Client: My target is a TPM domain-containing protein from Actinomycetes. What is its site like?

Target sequence: MPTTALSAAERAALDVTIRTAEQRCRAEISVFVGAASGDPRDFATSLHNTLVLPARSILIMVDPDRRVVEIVTGGHTRQLLTDDESAQAVAAMTERFAAGDLSGGLTRGIELLGDLAKD

Starting minibinder: MKIRYFEVEMRDPETGKDYAIYVSIEISEEEVERVERVKKEIAREKSLFEALRLIHQEFKGYRMNIIVEEL

This is the structural model for those sequences.
Amino acid sequence: MPTTALSAAERAALDVTIRTAEQRCRAEISVFVGAASGDPRDFATSLHNTLVLPARSILIMVDPDRRVVEIVTGGHTRQLLTDDESAQAVAAMTERFAAGDLSGGLTRGIELLGDLAKD
Amino acid sequence: MKIRYFEVEMRDPETGKDYAIYVSIEISEEEVERVERVKKEIAREKSLFEALRLIHQEFKGYRMNIIVEEL
Repeated sequence: MPTTALSAAERAALDVTIRTAEQRCRAEISVFVGAASGDPRDFATSLHNTLVLPARSILIMVDPDRRVVEIVTGGHTRQLLTDDESAQAVAAMTERFAAGDLSGGLTRGIELLGDLAKD
Repeated sequence: MKIRYFEVEMRDPETGKDYAIYVSIEISEEEVERVERVKKEIAREKSLFEALRLIHQEFKGYRMNIIVEEL
């Protein structure tokens, strides 16, 4: 049987973390966990383009097998979150992913995005 | 309105990969049947991107968060 990288409890906690961060930054945060097809940045950008309000959305893509993290911002969220700030969040997540802590890495990265991209 | 959660499992016919799409959305109870319509439409051999677009188009204007996980 296939197994998920996040447990049901971890997903529920992640949803709370996302909603809390969104209260701070006035952006919508969505998450993808899985293998990127082709170039990870292009794949993450394509995911971001599916969102209803991409300009006001942040997409976090994590490919655990390739050990890649991508954060894609839109035109509005780019005004709230600089490239350096996005890199800080990526670094915080990558550190925890390297230790085998997927849910902890996502939680810390999303909390940091909320703090850095505040309205 | 209340925050409600639903899950859609799908298989992308172009790649053969399986995904779980977890949606957290603020909707009224009267709108829950729209969820079932979307899940049925996704089952009609949509790619991952098409499935995500359908979800976002159906609930355009709603507060919604999506977590996608490859199975």

Consultant: The site is an exposed strand, which pairs with the binder's third strand, flanked by helices bearing charged and hydrophobic side chains. All structures and outcomes here come from comparing computed models, not from measurements. Edits are always to the binder, and carry forward only when they improve on the working design.

Client: Step one is Phe49→Asn/Lys60→Arg/Ile67→Asn. Phe49 rests against target Phe43, Ser46, Leu47 and Thr50, Lys60 against target Val52, and Ile67 against target Leu14, Ile18 and Val31.

Consultant: Predicted affinity is lower. Both asparagines form hydrogen bonds but give up most of the packing, and Arg60 has no stable partner. Lost hydrophobic contact is the likely cost.

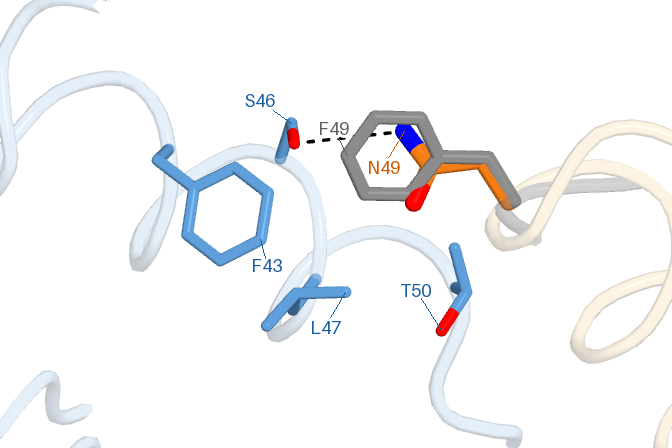
Phe49→Asn beside target Phe43, Ser46, Leu47 and Thr50, with the old side chain gray, the new orange and the target blue. Throughout, dashed lines are the polar contacts of just the one model drawn; the discussion ignores those that don't recur across predictions.

Client: What about Tyr5→Phe/Ile66→Val/Glu70→Gln? Tyr5 hydrogen-bonds to target Asp15, while Ile66 and Glu70 pair with the backbone of target Val31 and Val33.

Consultant: This outperforms the start in silico and becomes the working design. Phe5 touches target Asp15 without the hydrogen bond, and the strand pairing persists. The contacts don't clearly explain the gain.

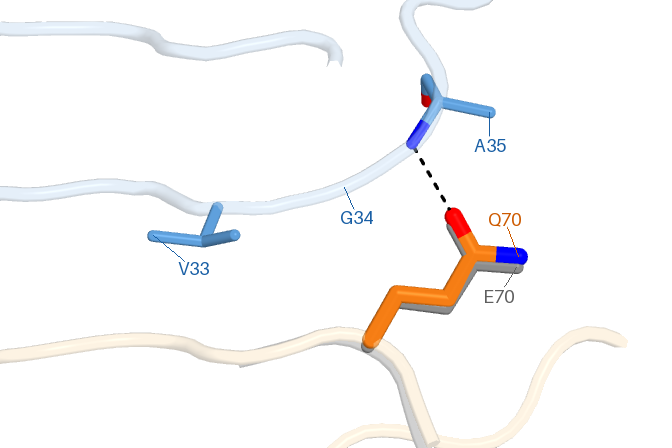
Glu70→Gln beside target Val33, Gly34 and Ala35.

Client: And Tyr22→Phe/Phe49→Tyr? Tyr22 hydrogen-bonds to target Arg11, and Phe49 covers the target helix around Leu47.

Consultant: The pair is predicted to be neutral and isn't kept. Both rings retain their packing. Position 22 loses its hydrogen bond, perhaps offset by binder Glu69 gaining a salt bridge to target Arg11.

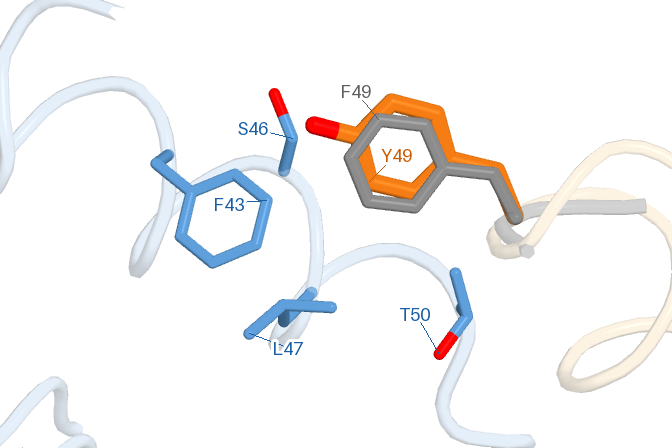
Phe49→Tyr beside target Phe43, Ser46, Leu47 and Thr50.

Client: Next is Tyr19→Val/Phe49→Tyr. Tyr19 lies against target Phe32, and Phe49 on that same helix.

Consultant: It underperforms in silico. Val19 no longer reaches target Phe32, and Tyr49 loses target Phe43, so reduced aromatic packing may be responsible.

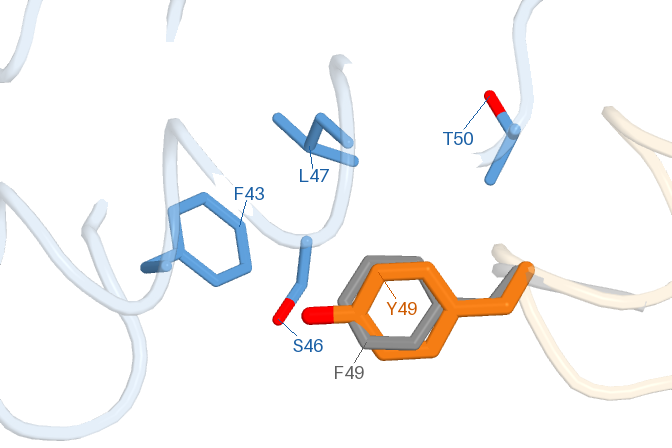
Phe49→Tyr with target Phe43, Ser46, Leu47 and Thr50.

Client: How does Lys60→Arg/Val66→Leu fare? Lys60, in a loop, touches target Val52, and Val66 pairs with target Val31.

Consultant: Predicted affinity is essentially unchanged, so the working design stays. Arg60 keeps the contact, while Leu66 only grazes target Ser30 and Val31, at no evident net cost.

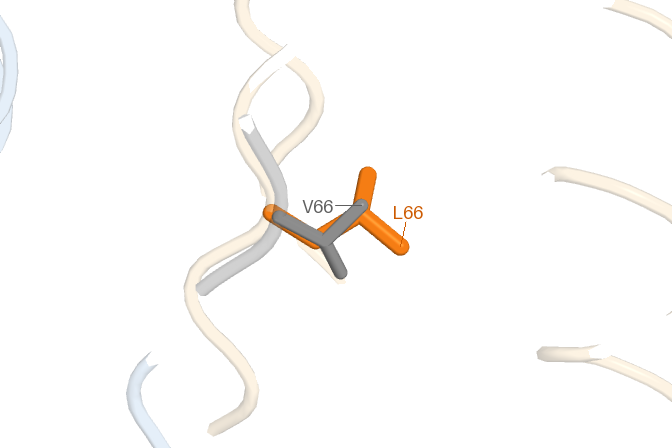
Val66→Leu, with no target residue near enough to draw.

Client: What of His56→Leu/Lys60→Ile/Asn65→Gln? His56 touches target Leu51 and Val52, Lys60 also meets that valine, and Asn65 hydrogen-bonds to target Asp15.

Consultant: Predicted affinity is much lower. Leu56 and Ile60 keep the packing, Gln65 bonds to target Glu22 instead, and binder Leu52 leaves target Thr50. The longer amide may fit poorly, or position 56 may need polarity; the effects can't be separated.

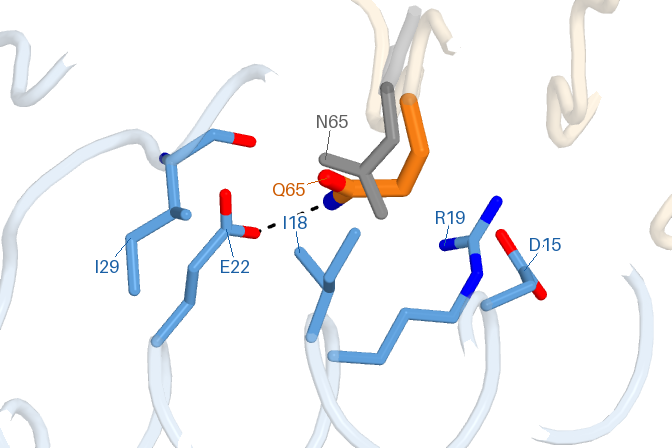
Asn65→Gln among target Asp15, Ile18, Arg19, Glu22 and Ile29.

Client: Then comes Ile3→Arg/Tyr22→His. Ile3, on the first strand, touches target Arg19; Tyr22, on the second, bonds to target Arg11.

Consultant: This step is predicted to be beneficial and is kept. Both contacts survive, though Arg3 now sits near a like charge. The gain may be indirect: binder Val66 adds a backbone hydrogen bond to target Ser30, and binder Glu69 a salt bridge to target Arg11.

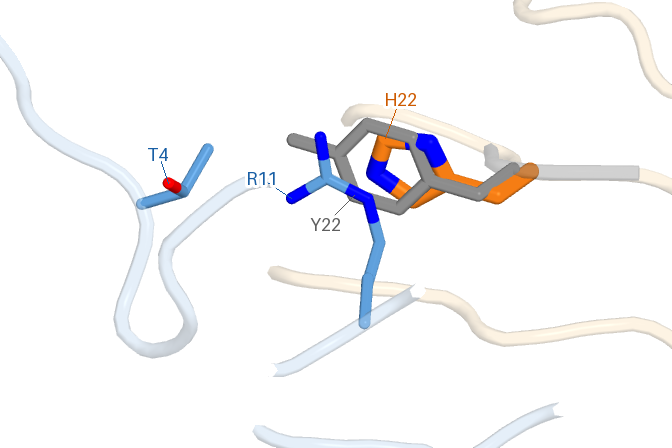
Tyr22→His near target Thr4 and Arg11.

Client: What about Met64→Asn/Ile67→Trp/Glu69→Leu, along the third strand? Met64 grazes target Glu28, Ile67 meets target Leu14, Ile18 and Val31, and Glu69 bonds to target Arg11 and nearby backbone.

Consultant: The set is predicted to be deleterious. Asn64 has no lasting contact, Trp67 spreads to target Arg11 and Asp15, and Leu69 packs without polar bonds. Binder His22 also loses target Arg11, so the added bulk may not repay the lost bonds.

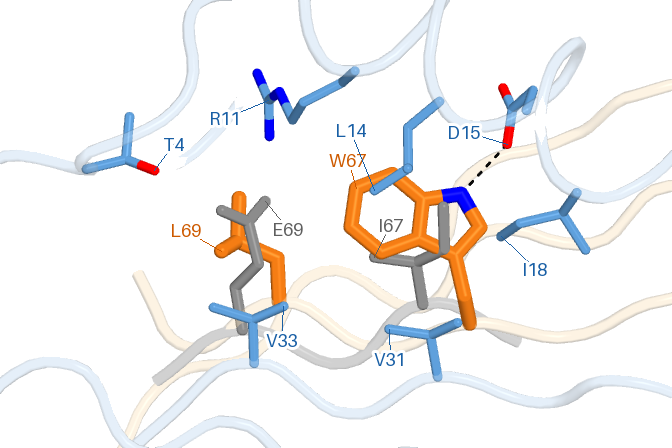
Ile67→Trp/Glu69→Leu among target Arg11, Leu14, Asp15, Ile18, Val31 and Val33.

Client: And Phe5→Glu/Tyr62→Met? Phe5 leans on target Asp15, while loop residue Tyr62 has no stable partner.

Consultant: Predicted affinity drops. Met62 is equally unengaged, and Glu5 places a negative charge beside target Asp15, making repulsion the likely cause.

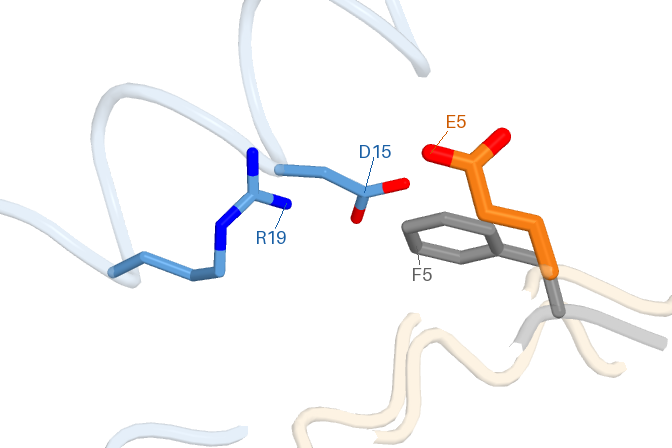
Phe5→Glu near target Asp15 and Arg19.

Client: His22→Tyr/Val66→Ile restores two starting residues. His22 bonds to target Arg11, and Val66's backbone to target Ser30 and Val31. What happens?

Consultant: The reversal underperforms in silico. Those bonds all remain, so the contacts leave the difference unexplained.

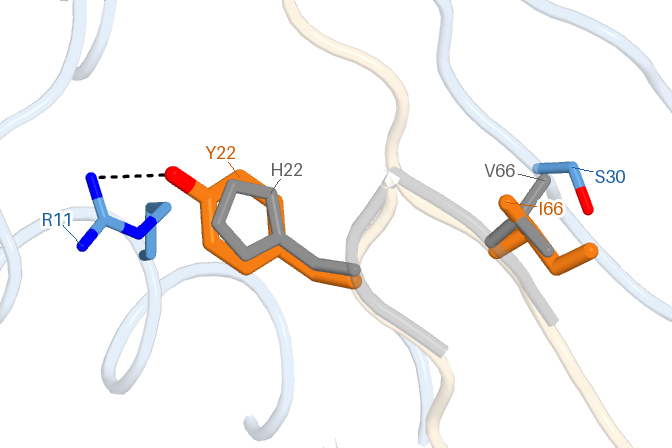
His22→Tyr/Val66→Ile with target Arg11 and Ser30.

Client: What about Leu48→Glu/Leu52→Ala, in the second helix? Leu48 brushes target Phe32 and Leu47, and Leu52 touches target Thr50.

Consultant: It is predicted to be strongly deleterious. The binder shifts, with Glu48 bonding to the backbone of target Ala35 and Ala52 meeting target Phe32, which binder Tyr19 loses. Adding charge and removing bulk probably disrupts this hydrophobic face.

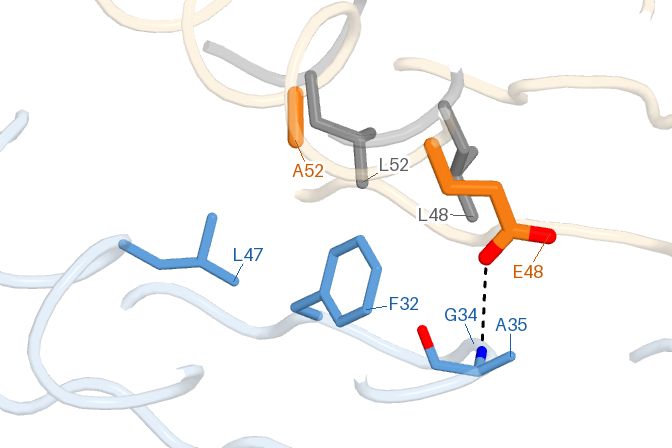
Leu48→Glu/Leu52→Ala near target Phe32, Gly34, Ala35 and Leu47, with the old binder overlaid on the new pose.

Client: Next is Asp18→Ser/His56→Gln/Gln57→Arg. Only His56 consistently engages the target, at Thr50, Leu51 and Val52.

Consultant: Predicted affinity is higher, and all three edits carry forward. Gln56 hydrogen-bonds to the backbone of target Asn49 and Leu51, while binder Asn65 gains bonds to target Arg19 and Ile29. These plausibly help, though no edit is isolated.

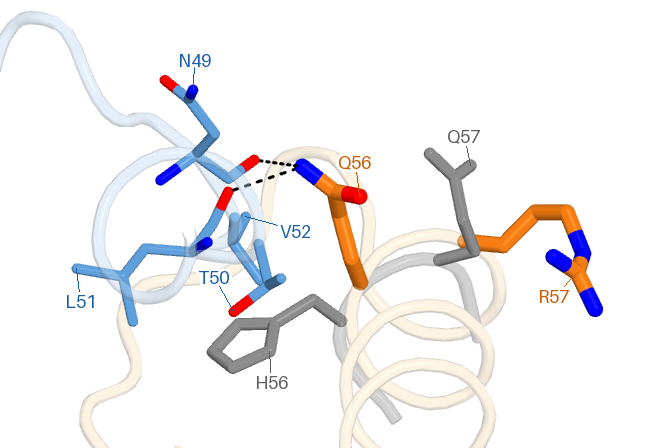
His56→Gln/Gln57→Arg beside target Asn49, Thr50, Leu51 and Val52.

Client: And Leu52→Phe/Lys60→Thr/Asn65→Phe? Leu52 touches target Thr50, Lys60 skims target Val52, and Asn65 makes the bonds you just described.

Consultant: This underperforms by a wide margin in silico. Phe52 meets target Leu51, Thr60 stays peripheral, and Phe65 trades hydrogen bonds for packing against target Asp15 and Ile18. Binder Gln56 also loses its bonds, suggesting that these polar anchors matter.

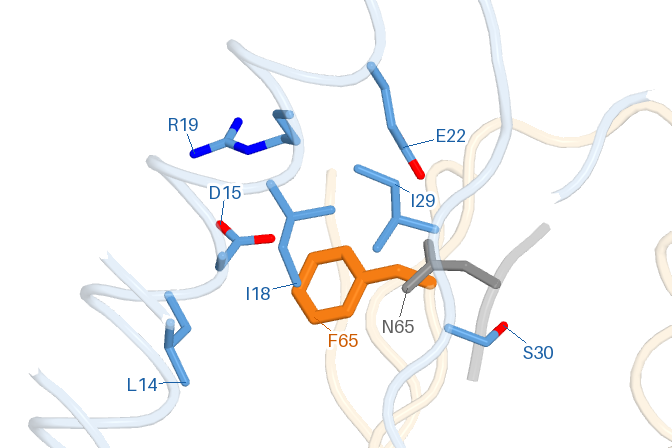
Asn65→Phe among target Asp15, Ile18, Arg19, Glu22, Ile29 and Ser30.

Client: How about Arg34→Lys/Tyr62→Met? Arg34, in the first helix, makes no lasting contact, and Tyr62 just reaches target Val52.

Consultant: The predicted effect is neutral, and neither edit is kept. Lys34 stays unengaged and Met62 only brushes the target, probably too little to matter.

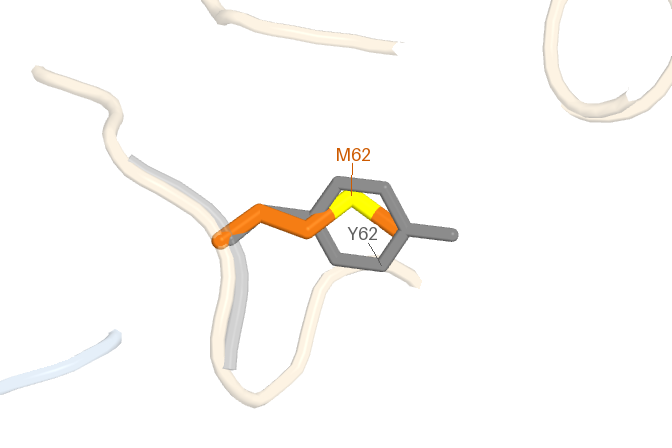
Tyr62→Met, with no target residue near enough to draw.

Client: What does Gln56→Ser/Glu69→Tyr do? Gln56 bonds to the backbone of target Asn49 and Leu51; Glu69 contacts target Leu6 and forms a salt bridge with target Arg11.

Consultant: It outperforms the working design in silico and replaces it. Ser56 bonds to the backbone of target Thr50 and Leu51. Tyr69 nestles against target Leu6, Arg11, Leu14 and Val33, hydrogen-bonding to target Asp15 and that arginine's backbone. Combining packing with polar bonds probably helps, though Ser56 may contribute.

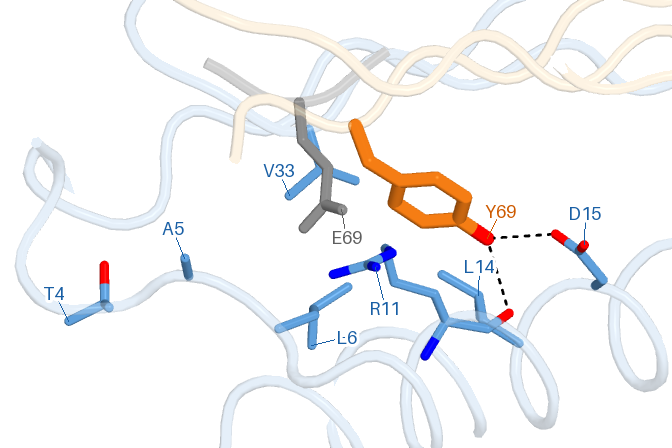
Glu69→Tyr among target Leu6, Arg11, Leu14, Asp15 and Val33.

Client: And Phe49→Tyr/Tyr62→Lys? Phe49 still covers its helical patch, and Tyr62 grazes target Pro54.

Consultant: Predicted affinity is lower. Tyr49 loses target Phe43 and Thr50, while Lys62 hardly reaches the target. Tyrosine was tolerated at 49 when the packing survived, so the hydroxyl may make the fit less dependable.

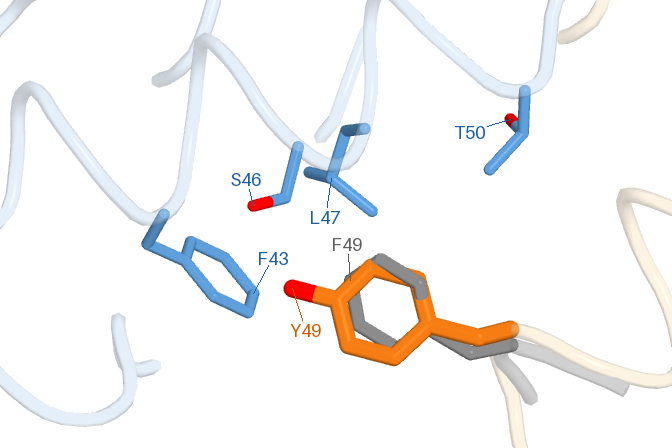
Phe49→Tyr against target Phe43, Ser46, Leu47 and Thr50.

Client: What about Asn65→Lys/Val68→Arg/Leu71→Trp? Asn65 now bonds to target Glu22 and Glu28, Val68 pairs with target Val31 and Val33 and touches target Phe32, and Leu71 skims target Pro2 and Arg11.

Consultant: Predicted affinity falls sharply. The binder adopts a different pose, in which none of the new residues holds a contact. Long, charged side chains probably disrupt the paired strand.

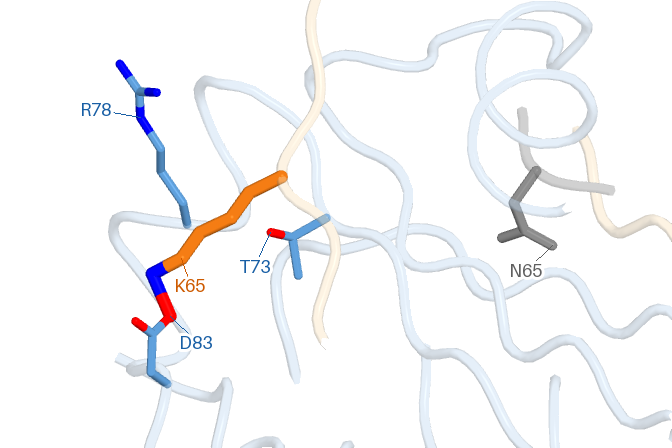
Asn65→Lys with target Thr73, Arg78 and Asp83, the old binder overlaid on the new pose.

Client: How does Ser24→Asp/Tyr69→Val/Leu71→Trp fare? Ser24, on the second strand, currently lacks a stable partner, Tyr69 sits by target Leu14 and Asp15, and Leu71 remains peripheral.

Consultant: The step is predicted to be deleterious. Asp24 forms a salt bridge with target Arg19 but approaches the like-charged target Asp15, and Trp71 adds little contact. Val69 loses the tyrosine's hydrogen bonds and its reach to target Leu14 and Val33, a likely cost.

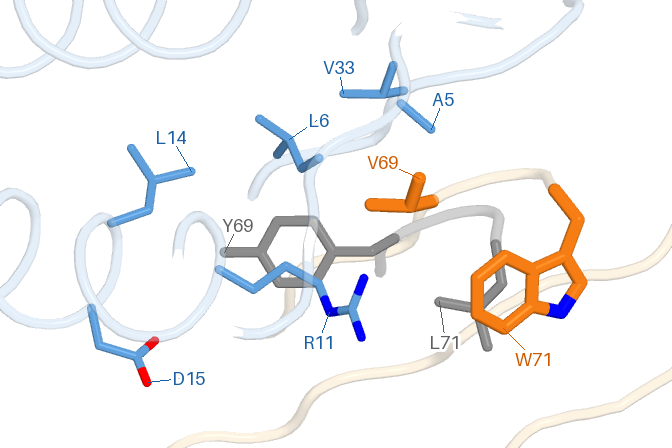
Tyr69→Val/Leu71→Trp with target Ala5, Leu6, Arg11, Leu14, Asp15 and Val33.

Client: And Met64→Leu/Tyr69→Glu? Met64 lightly touches target Glu28, Leu51, Leu53 and Pro54, and Tyr69 sits as before.

Consultant: It underperforms in silico. Leu64 meets target Val52, and Glu69 regains its salt bridge to target Arg11 but misses target Leu14 and Val33. This again suggests that tyrosine suits the position better.

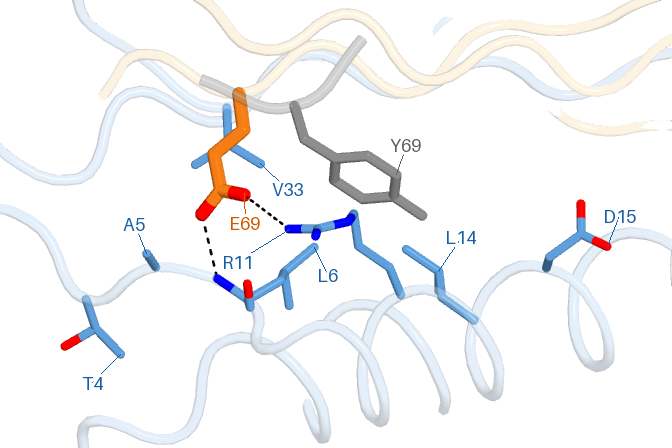
Tyr69→Glu among target Ala5, Leu6, Arg11, Leu14, Asp15 and Val33.

Client: Which design comes out best overall?

Consultant: The one carrying Ile3→Arg/Tyr5→Phe/Asp18→Ser/Tyr22→His/His56→Ser/Gln57→Arg/Ile66→Val/Glu69→Tyr/Glu70→Gln. Its predicted affinity is much higher than the start's, and its interface is modelled with confidence.

Final sequence: MKRRFFEVEMRDPETGKSYAIHVSIEISEEEVERVERVKKEIAREKSLFEALRLISREFKGYRMNVIVYQL

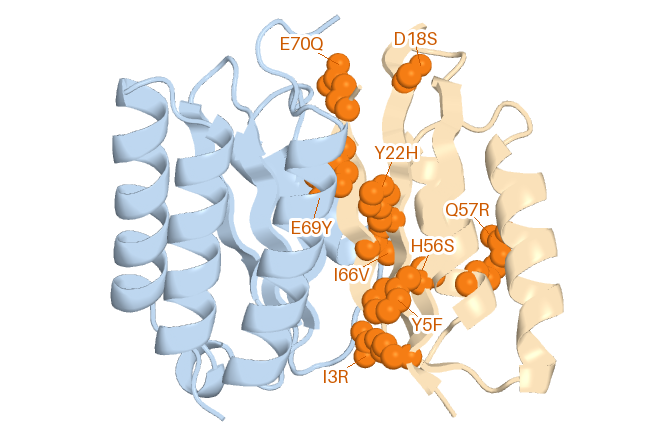
The final complex, with the target pale blue, the binder pale orange and side chains that differ from the start as orange spheres.

Client: So what does this target want from a binder?

Consultant: Since edits came in groups, preferences at single positions are inferences. The predictions favor a strand whose Val66, Val68 and Gln70 pair with the backbone of target Val31 and Val33. Along it, they favor a compact hydrogen-bonding asparagine at 65, a hydrophobic isoleucine at 67 against target Ile18, and a tyrosine at 69 that both packs and hydrogen-bonds.

On the binder's second helix, they favor hydrophobic Leu48, Phe49 and Leu52 over target Phe32, Phe43, Leu47 and Leu51, and a polar residue at 56 that reaches the target backbone. From the second strand, aromatic Tyr19 helps cover target Phe32.

They disfavor acidic residues at binder positions 5 and 24 beside target Asp15, larger side chains at 65, charge at 48 or 68, and shrinking the hydrophobic residues that cover the site.